# Designing a minibinder for a DUF4279 domain-containing protein

The target is a DUF4279 domain-containing protein from Pseudomonadota.

Target sequence: MYMINITIGLSGTDPKTGQEIWLSKIEKKNESEYNIDRLIFLMDRVLDDAVKFGGDNGLEGVRNYHVQLLVGISSDEEDNIRPSFQLSPRIISRLSAAGASFDFDPYV

Starting binder sequence: MKLVKSVKVEDGKVIITVSPEVLNISQKLVVIGDGVKIIFKSDEGSEELEVDKNLIIRVEFEN

A model of the two together, with the target as the first chain:
Amino acid sequence: MYMINITIGLSGTDPKTGQEIWLSKIEKKNESEYNIDRLIFLMDRVLDDAVKFGGDNGLEGVRNYHVQLLVGISSDEEDNIRPSFQLSPRIISRLSAAGASFDFDPYV
Amino acid sequence: MKLVKSVKVEDGKVIITVSPEVLNISQKLVVIGDGVKIIFKSDEGSEELEVDKNLIIRVEFEN
Repeated sequence: MYMINITIGLSGTDPKTGQEIWLSKIEKKNESEYNIDRLIFLMDRVLDDAVKFGGDNGLEGVRNYHVQLLVGISSDEEDNIRPSFQLSPRIISRLSAAGASFDFDPYV
Repeated sequence: MKLVKSVKVEDGKVIITVSPEVLNISQKLVVIGDGVKIIFKSDEGSEELEVDKNLIIRVEFEN
């Protein structure tokens, strides 16, 4: 049995300082199982947690941070699993609203 | 070099099978019409694929 680590975060640039910040980040360590529905749920949660940075405009206000949604999956095993992933129209719509790019790294 | 091995559209899904050489998958949300651009990257280069943003986008690794 091997363990996986999942990191999902929304990274952006503070428009006032120019410094890179995490608007939201969720880390799950030593998971015994990976599935696509769990990943989608966590991506939704990261976006939900970031909404406050947009103020009254919600995700549309997050555009000021020039954000990227980062998804990293790593394993303790040398022969790493190559996990599939899935993007739903809902997630695509929310990323578009936030002006976000998306980055998936199955070896982090 | 070919990173995208196949593309299949089925039941509101686009299923993209990629080479295990792909090290990173990224997306630019440049919405021109109904498209979303996905970028598959390896040590030696990259490949882009534009897909319908209204479909579920599933990426699987060959093997």

Every structure and outcome here is computed, and none rests on a binding measurement.

## Step 1: L23->I and R58->G

The binder changes L23->I and R58->G leave the prediction essentially level, and the starting design remains the current lead. Either side chain at loop position 23 only brushes target D105 and P106. Binder R58, on a strand, grazes target I36, S84, F85 and Q86, and glycine stays near the last two. Neither original side chain seems to contribute much in this pose.

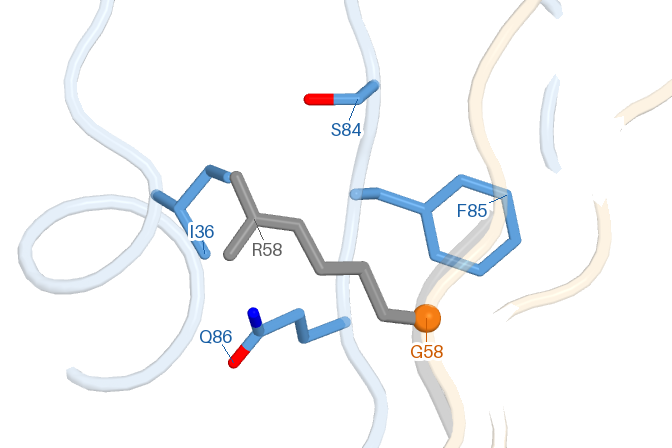
R58->G beside target I36, S84, F85 and Q86, with the old side chain in gray, the new in orange and target residues in blue. Only one of the repeated predictions is pictured each time, with dashes for its possible hydrogen bonds; a bond that most other predictions lack is treated as absent in the text.

## Step 2: L55->V and E60->R

Combining L55->V with E60->R brings a large predicted loss, and both are dropped. Binder L55 lies lightly against target L87 and P89, and binder E60 against target S84. The variant cannot be placed reliably, and such faint original contacts do not explain why.

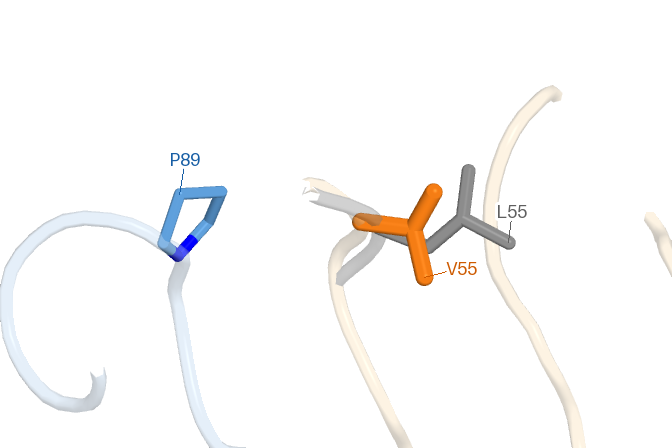
L55->V near target P89.

## Step 3: L29->Y and I57->R

With L29->Y and I57->R, the binder is predicted to bind far worse, so the current lead stands. Binder L29 rests against target S96, while binder I57 pairs its backbone with target L87 and lays its side chain on target I92. No dependable pose emerges. A charged arginine plausibly suits that nonpolar patch poorly, though the bulkier tyrosine may also interfere.

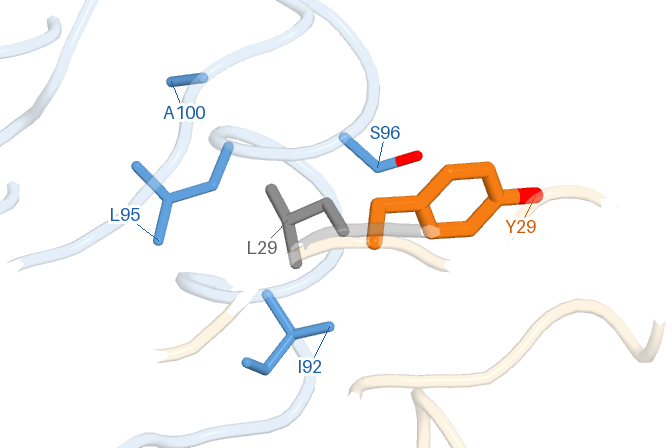
L29->Y, overlaid on the earlier pose, with target I92, L95, S96 and A100.

## Step 4: Q27->M, R58->Y and V59->D

The trio Q27->M, R58->Y and V59->D comes out far behind in the prediction and is discarded. In the current lead, binder Q27 and V59 contact target F102 and F85 respectively, through both side-chain packing and backbone hydrogen bonds. The variant's placement is uncertain. Aspartate is a reasonable suspect, since it favors strands less than valine and would bring charge against an aromatic ring.

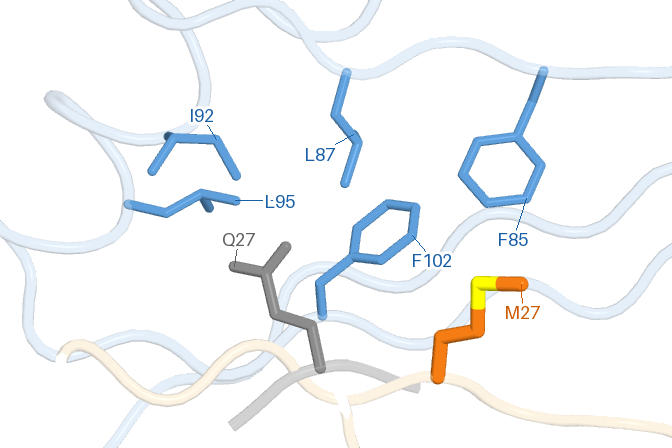
Q27->M, overlaid on the earlier pose, among target F85, L87, I92, L95 and F102.

## Step 5: N24->Y, S26->T and Q27->P

The modelled interface deteriorates under N24->Y, S26->T and Q27->P, and none is kept. Binder N24 hydrogen-bonds to target D103 and the backbone of F104, while binder S26 skims target F102 and D103. Proline lacks a backbone NH and could disturb the pairing of position 27 with target F102, but without a trustworthy pose the cause stays open.

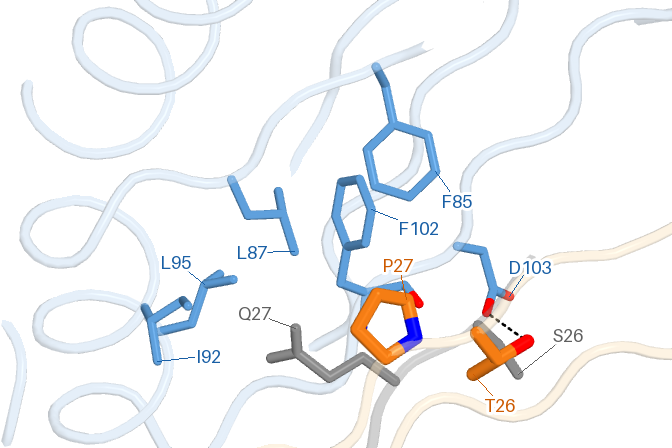
Q27->P and S26->T with target F85, F102, D103 and their neighbors.

## Step 6: P20->F, N24->Y and Q27->P

Together, P20->F, N24->Y and Q27->P give a predicted gain and become the current lead. Binder F20 leans on target R82, replacing a backbone hydrogen bond, and binder Y24 trades the asparagine's hydrogen bonds for contact with target D105.

Binder P27 takes over the packing against target F85 and F104 from binder I25, which also loses its backbone bond to F104. Binder L29 now reaches target L87 and F102, and binder S26 hydrogen-bonds to target D103. The strand appears to have slid by two residues, seating proline's nonpolar ring against the aromatic pair. Step 5 shares two of these changes, so their effect evidently depends on the residues at positions 20 and 26.

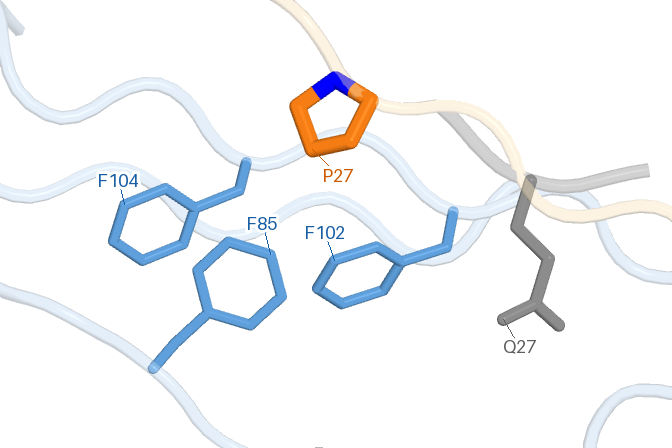
Q27->P beside target F85, F102 and F104, with the old binder overlaid on the new pose.

## Step 7: N54->A and L55->E

A large predicted loss follows N54->A and L55->E, and neither is retained. Binder N54 grazes target P89, and binder L55 grazes target L87, P89 and I92. Glutamate may be unwelcome beside these nonpolar residues, although the variant yields no reliable complex in which to check.

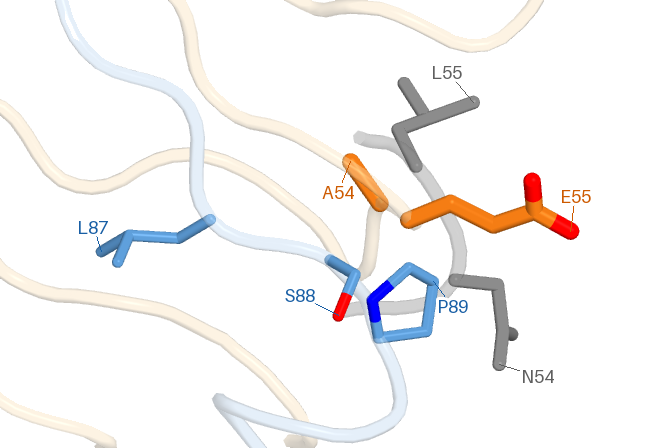
L55->E and N54->A, overlaid on the earlier pose, near target L87, S88 and P89.

## Step 8: I57->V and F61->L

The binder carrying I57->V and F61->L is predicted to bind worse and is set aside. Binder V57 preserves both the backbone bond to target L87 and the contact with I92. Binder F61, however, nestles against target P83, F85 and F104, whereas leucine only just reaches P83. Binder P27 also loses its packing with target F85 and F104. This suggests that the large ring at 61 supports a shared hydrophobic cluster.

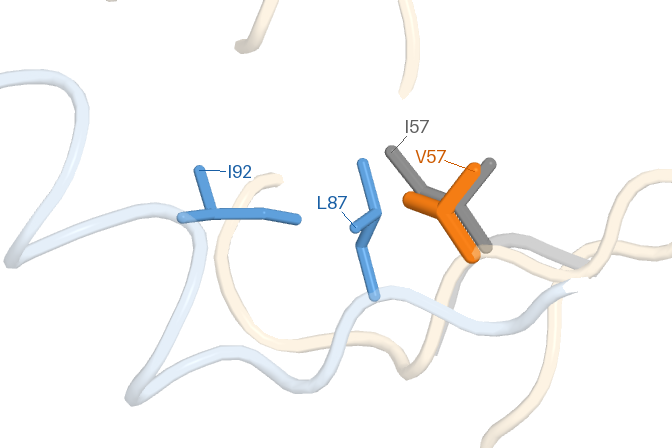
I57->V with target L87 and I92.

## Step 9: F20->P, L29->F and I32->K

With F20->P, L29->F and I32->K, the modelled interface deteriorates sharply, leaving the current lead in place. The changes remove the binder's phenylalanine from target R82, enlarge the leucine lying against target L87 and F102, and add charge at binder position 32, which has no lasting target contact. Crowding at 29 or disturbance of the binder's fold could be responsible, but no credible pose distinguishes them.

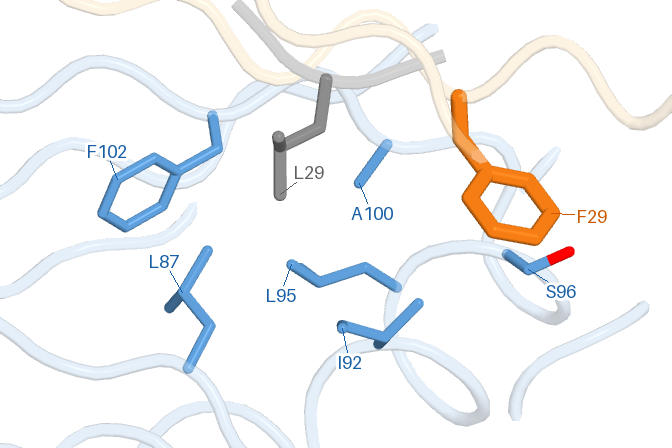
L29->F, overlaid on the earlier pose, among target L87, I92, L95, S96, A100 and F102.

## Step 10: F20->N and V31->I

The pair F20->N and V31->I comes out ahead in the prediction and is carried forward. Binder V31 rests on target S96, and the larger isoleucine extends to I92 and L95 on the same helix, plausibly covering more nonpolar surface. Binder N20 keeps only a glancing contact with target R82, so phenylalanine is not essential there.

Elsewhere, binder Y24 settles against target Y107, the backbone of binder I25 hydrogen-bonds to that tyrosine, and binder S26 bonds to the backbone of target F104. The credit cannot be divided between the two changes.

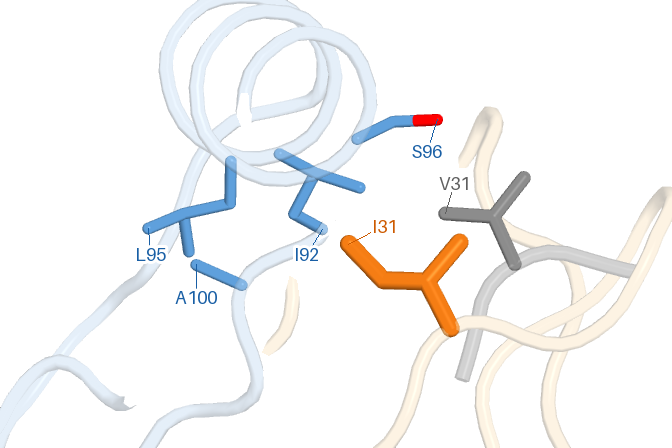
V31->I beside target I92, L95, S96 and A100.

## Step 11: N54->E and L55->S

Making N54->E and L55->S produces a predicted loss, and both are left behind. Both binder loop positions remain in light contact around target P89. Binder K13 and I56 gain packing with target Q86 and P89 respectively, but binder L29 leaves target F85 and binder E62 loses its backbone bond to target R82. The loop may influence how the whole binder sits.

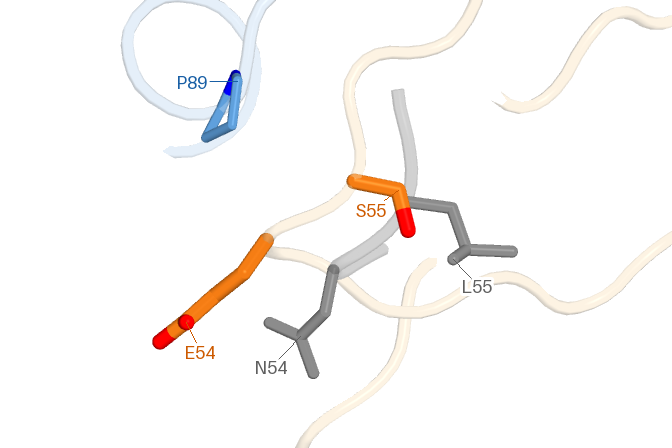
L55->S and N54->E near target P89.

## Step 12: K28->T and R58->S

After K28->T and R58->S, the design falls far behind in the prediction and is not kept. Binder K28 skims target Q68 and S101 through D103. Binder R58 now hydrogen-bonds to target Q86, a reach that serine probably cannot match. The variant's pose is unresolved, and since glycine at 58 was tolerated in step 1, any need for arginine would be specific to this later interface.

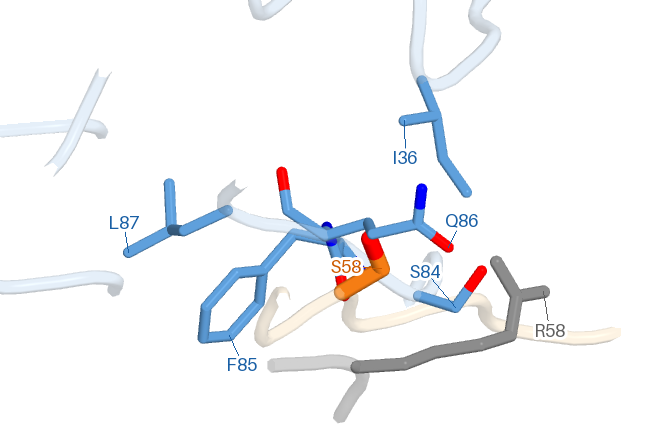
R58->S, overlaid on the earlier pose, with target I36 and S84 through L87.

## Step 13: Y24->F, I25->V and F61->Q

Introducing Y24->F, I25->V and F61->Q gives a large predicted loss, so all are dropped. Binder Y24 and I25 engage target Y107, while binder F61 lies against target R82, F104 and P106. No convincing complex forms in the model. The first two changes are conservative, so losing the ring at 61 is the likelier cause, in keeping with step 8.

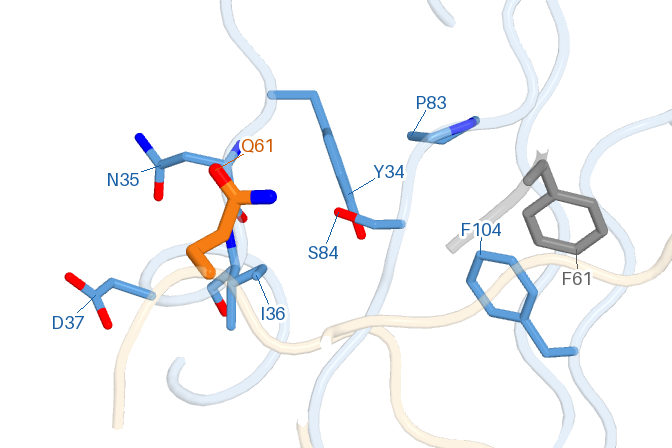
F61->Q, overlaid on the earlier pose, near target I36, P83, S84 and F104.

## Step 14: P27->F and R58->N

The variant with P27->F and R58->N is predicted to bind worse, and the current lead holds. Binder F27 retains proline's packing with target F85 and F104 and its backbone bond to F104. Binder N58, though, loses the hydrogen bond to target Q86. Binder S26 gives up its bonds to target D103 and F104 while gaining contact with D105, and binder V36 leaves target I92. Either the bulkier ring or the shorter polar side chain could account for the loss.

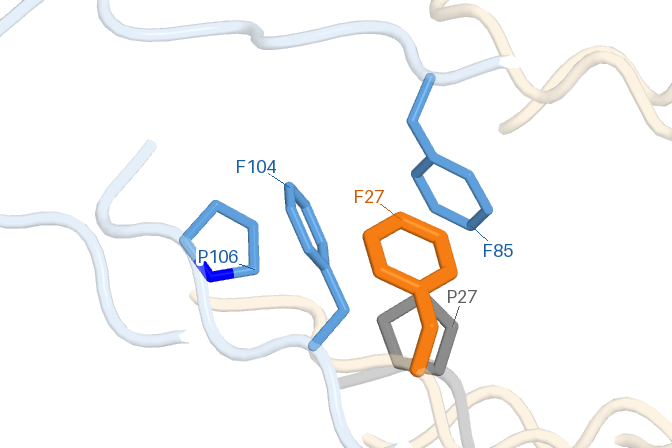
P27->F with target F85, F104 and P106.

## Step 15: I25->A and K53->R

Under I25->A and K53->R the modelled interface deteriorates, and neither change survives. Binder R53 sits more firmly on target I92 than lysine does. However, binder A25 loses the backbone bond to target Y107, and binder Y24 loses its contact with that residue too. Alanine has the same backbone groups, so isoleucine may help by holding the loop in shape.

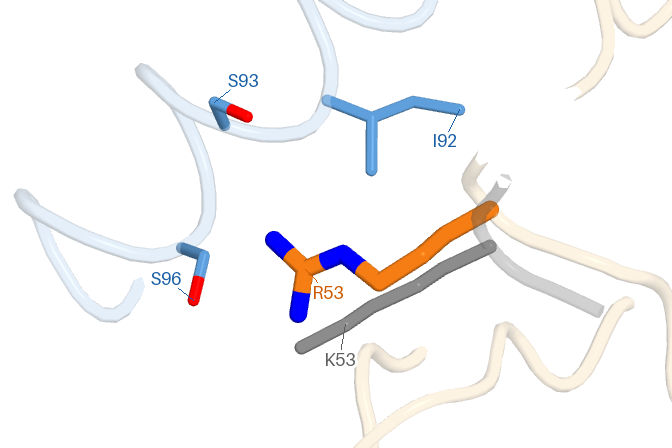
K53->R near target I92, S93 and S96.

## Step 16: I25->M, S26->L and N63->T

The set I25->M, S26->L and N63->T is predicted to bind much worse and is discarded. Binder M25 and T63 make no sustained target contact, and leucine cannot reproduce the side-chain hydrogen bonding of binder S26, merely grazing target D103. Binder Y24 leaves target Y107, and binder P27 loses its packing with target F85 and its backbone bond to F104. New backbone bonds from binder N20 and V22 to target R82 apparently do not compensate.

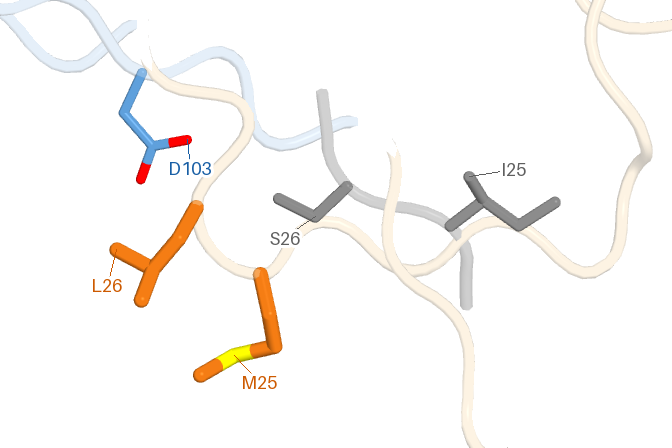
S26->L and I25->M with target D103, the old binder overlaid on the new pose.

## Step 17: K13->P and L55->F

Pairing K13->P with L55->F leads to a large predicted loss, and the current lead is unchanged. Binder K13 only brushes target Q86, as binder L55 does target L87 and P89. The variant has no well-defined placement. Proline may disrupt the binder's own strand, or phenylalanine may crowd the loop.

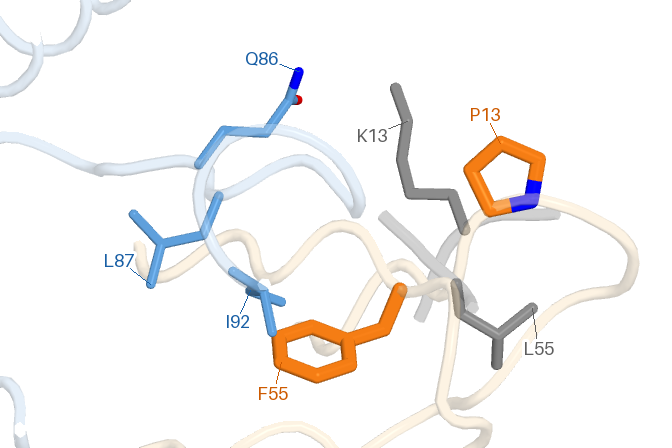
L55->F and K13->P, overlaid on the earlier pose, near target Q86, L87 and I92.

## Step 18: S26->T and G35->K

With S26->T and G35->K the modelled interface improves, and both are kept. Binder T26 exchanges serine's hydrogen bonds for close contact with target D105 and Y107, while binder K28 comes to rest against target D103. Threonine's extra methyl group and preference for strands may help, although the same change accompanied a loss in step 5, on a different background. Binder position 35 has no persistent target contact with either residue, so any contribution is probably indirect.

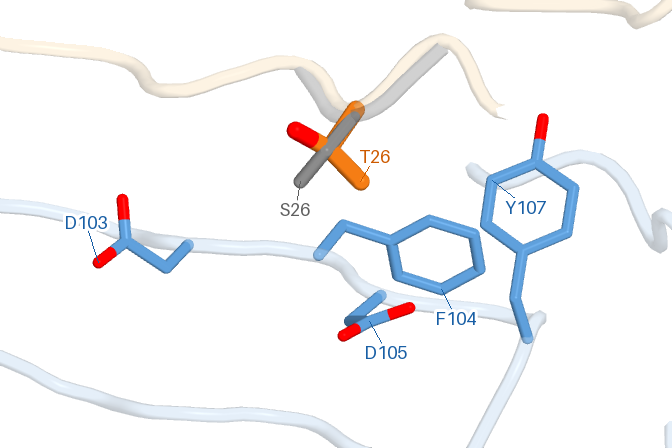
S26->T beside target D103, F104, D105 and Y107.

## The resulting design

The design from step 18 is the best overall, with a confidently modelled interface and far better predicted binding than the start. It carries P20->N, N24->Y, S26->T, Q27->P, V31->I and G35->K.

Final binder sequence: MKLVKSVKVEDGKVIITVSNEVLYITPKLVIIGDKVKIIFKSDEGSEELEVDKNLIIRVEFEN

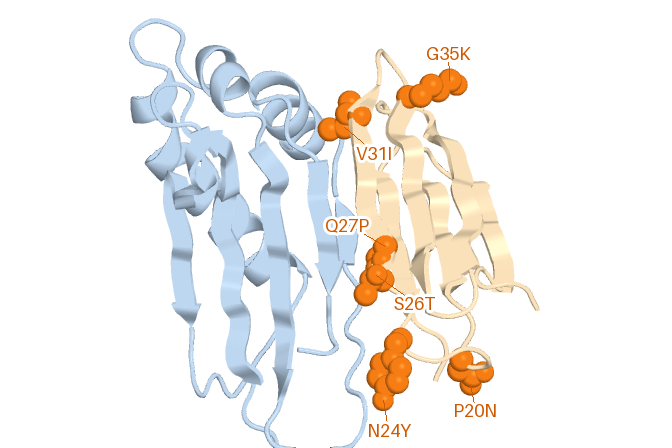
The whole final complex, with the target in pale blue, the binder in pale orange and side chains that differ from the start as orange spheres.

## What this target wants from a binder

The predictions favor backbone pairing along two target strands: binder P27 and L29 with target F104 and F102, and binder I57 and V59 with target L87 and F85. Nonpolar side chains fill the space between them. Binder P27, L29 and V59 meet target F85, an aromatic ring at 61 covers target F104 and P106, and binder I31 and V36 rest against the helix bearing target I92.

At the edges, the favored binder residues are tyrosine at 24 and isoleucine at 25 to engage target Y107, a small hydroxyl-bearing residue at 26 near target D105, and long side chains at 28 and 58 to reach target D103 and Q86.

The predictions argue against charge at binder positions 57 and 59, aromatic bulk at 29, a smaller or polar residue at 61, and replacement of I25 or L55. Each of these was tried alongside other changes, so they are cautions drawn from combinations, with no single substitution shown to be the cause.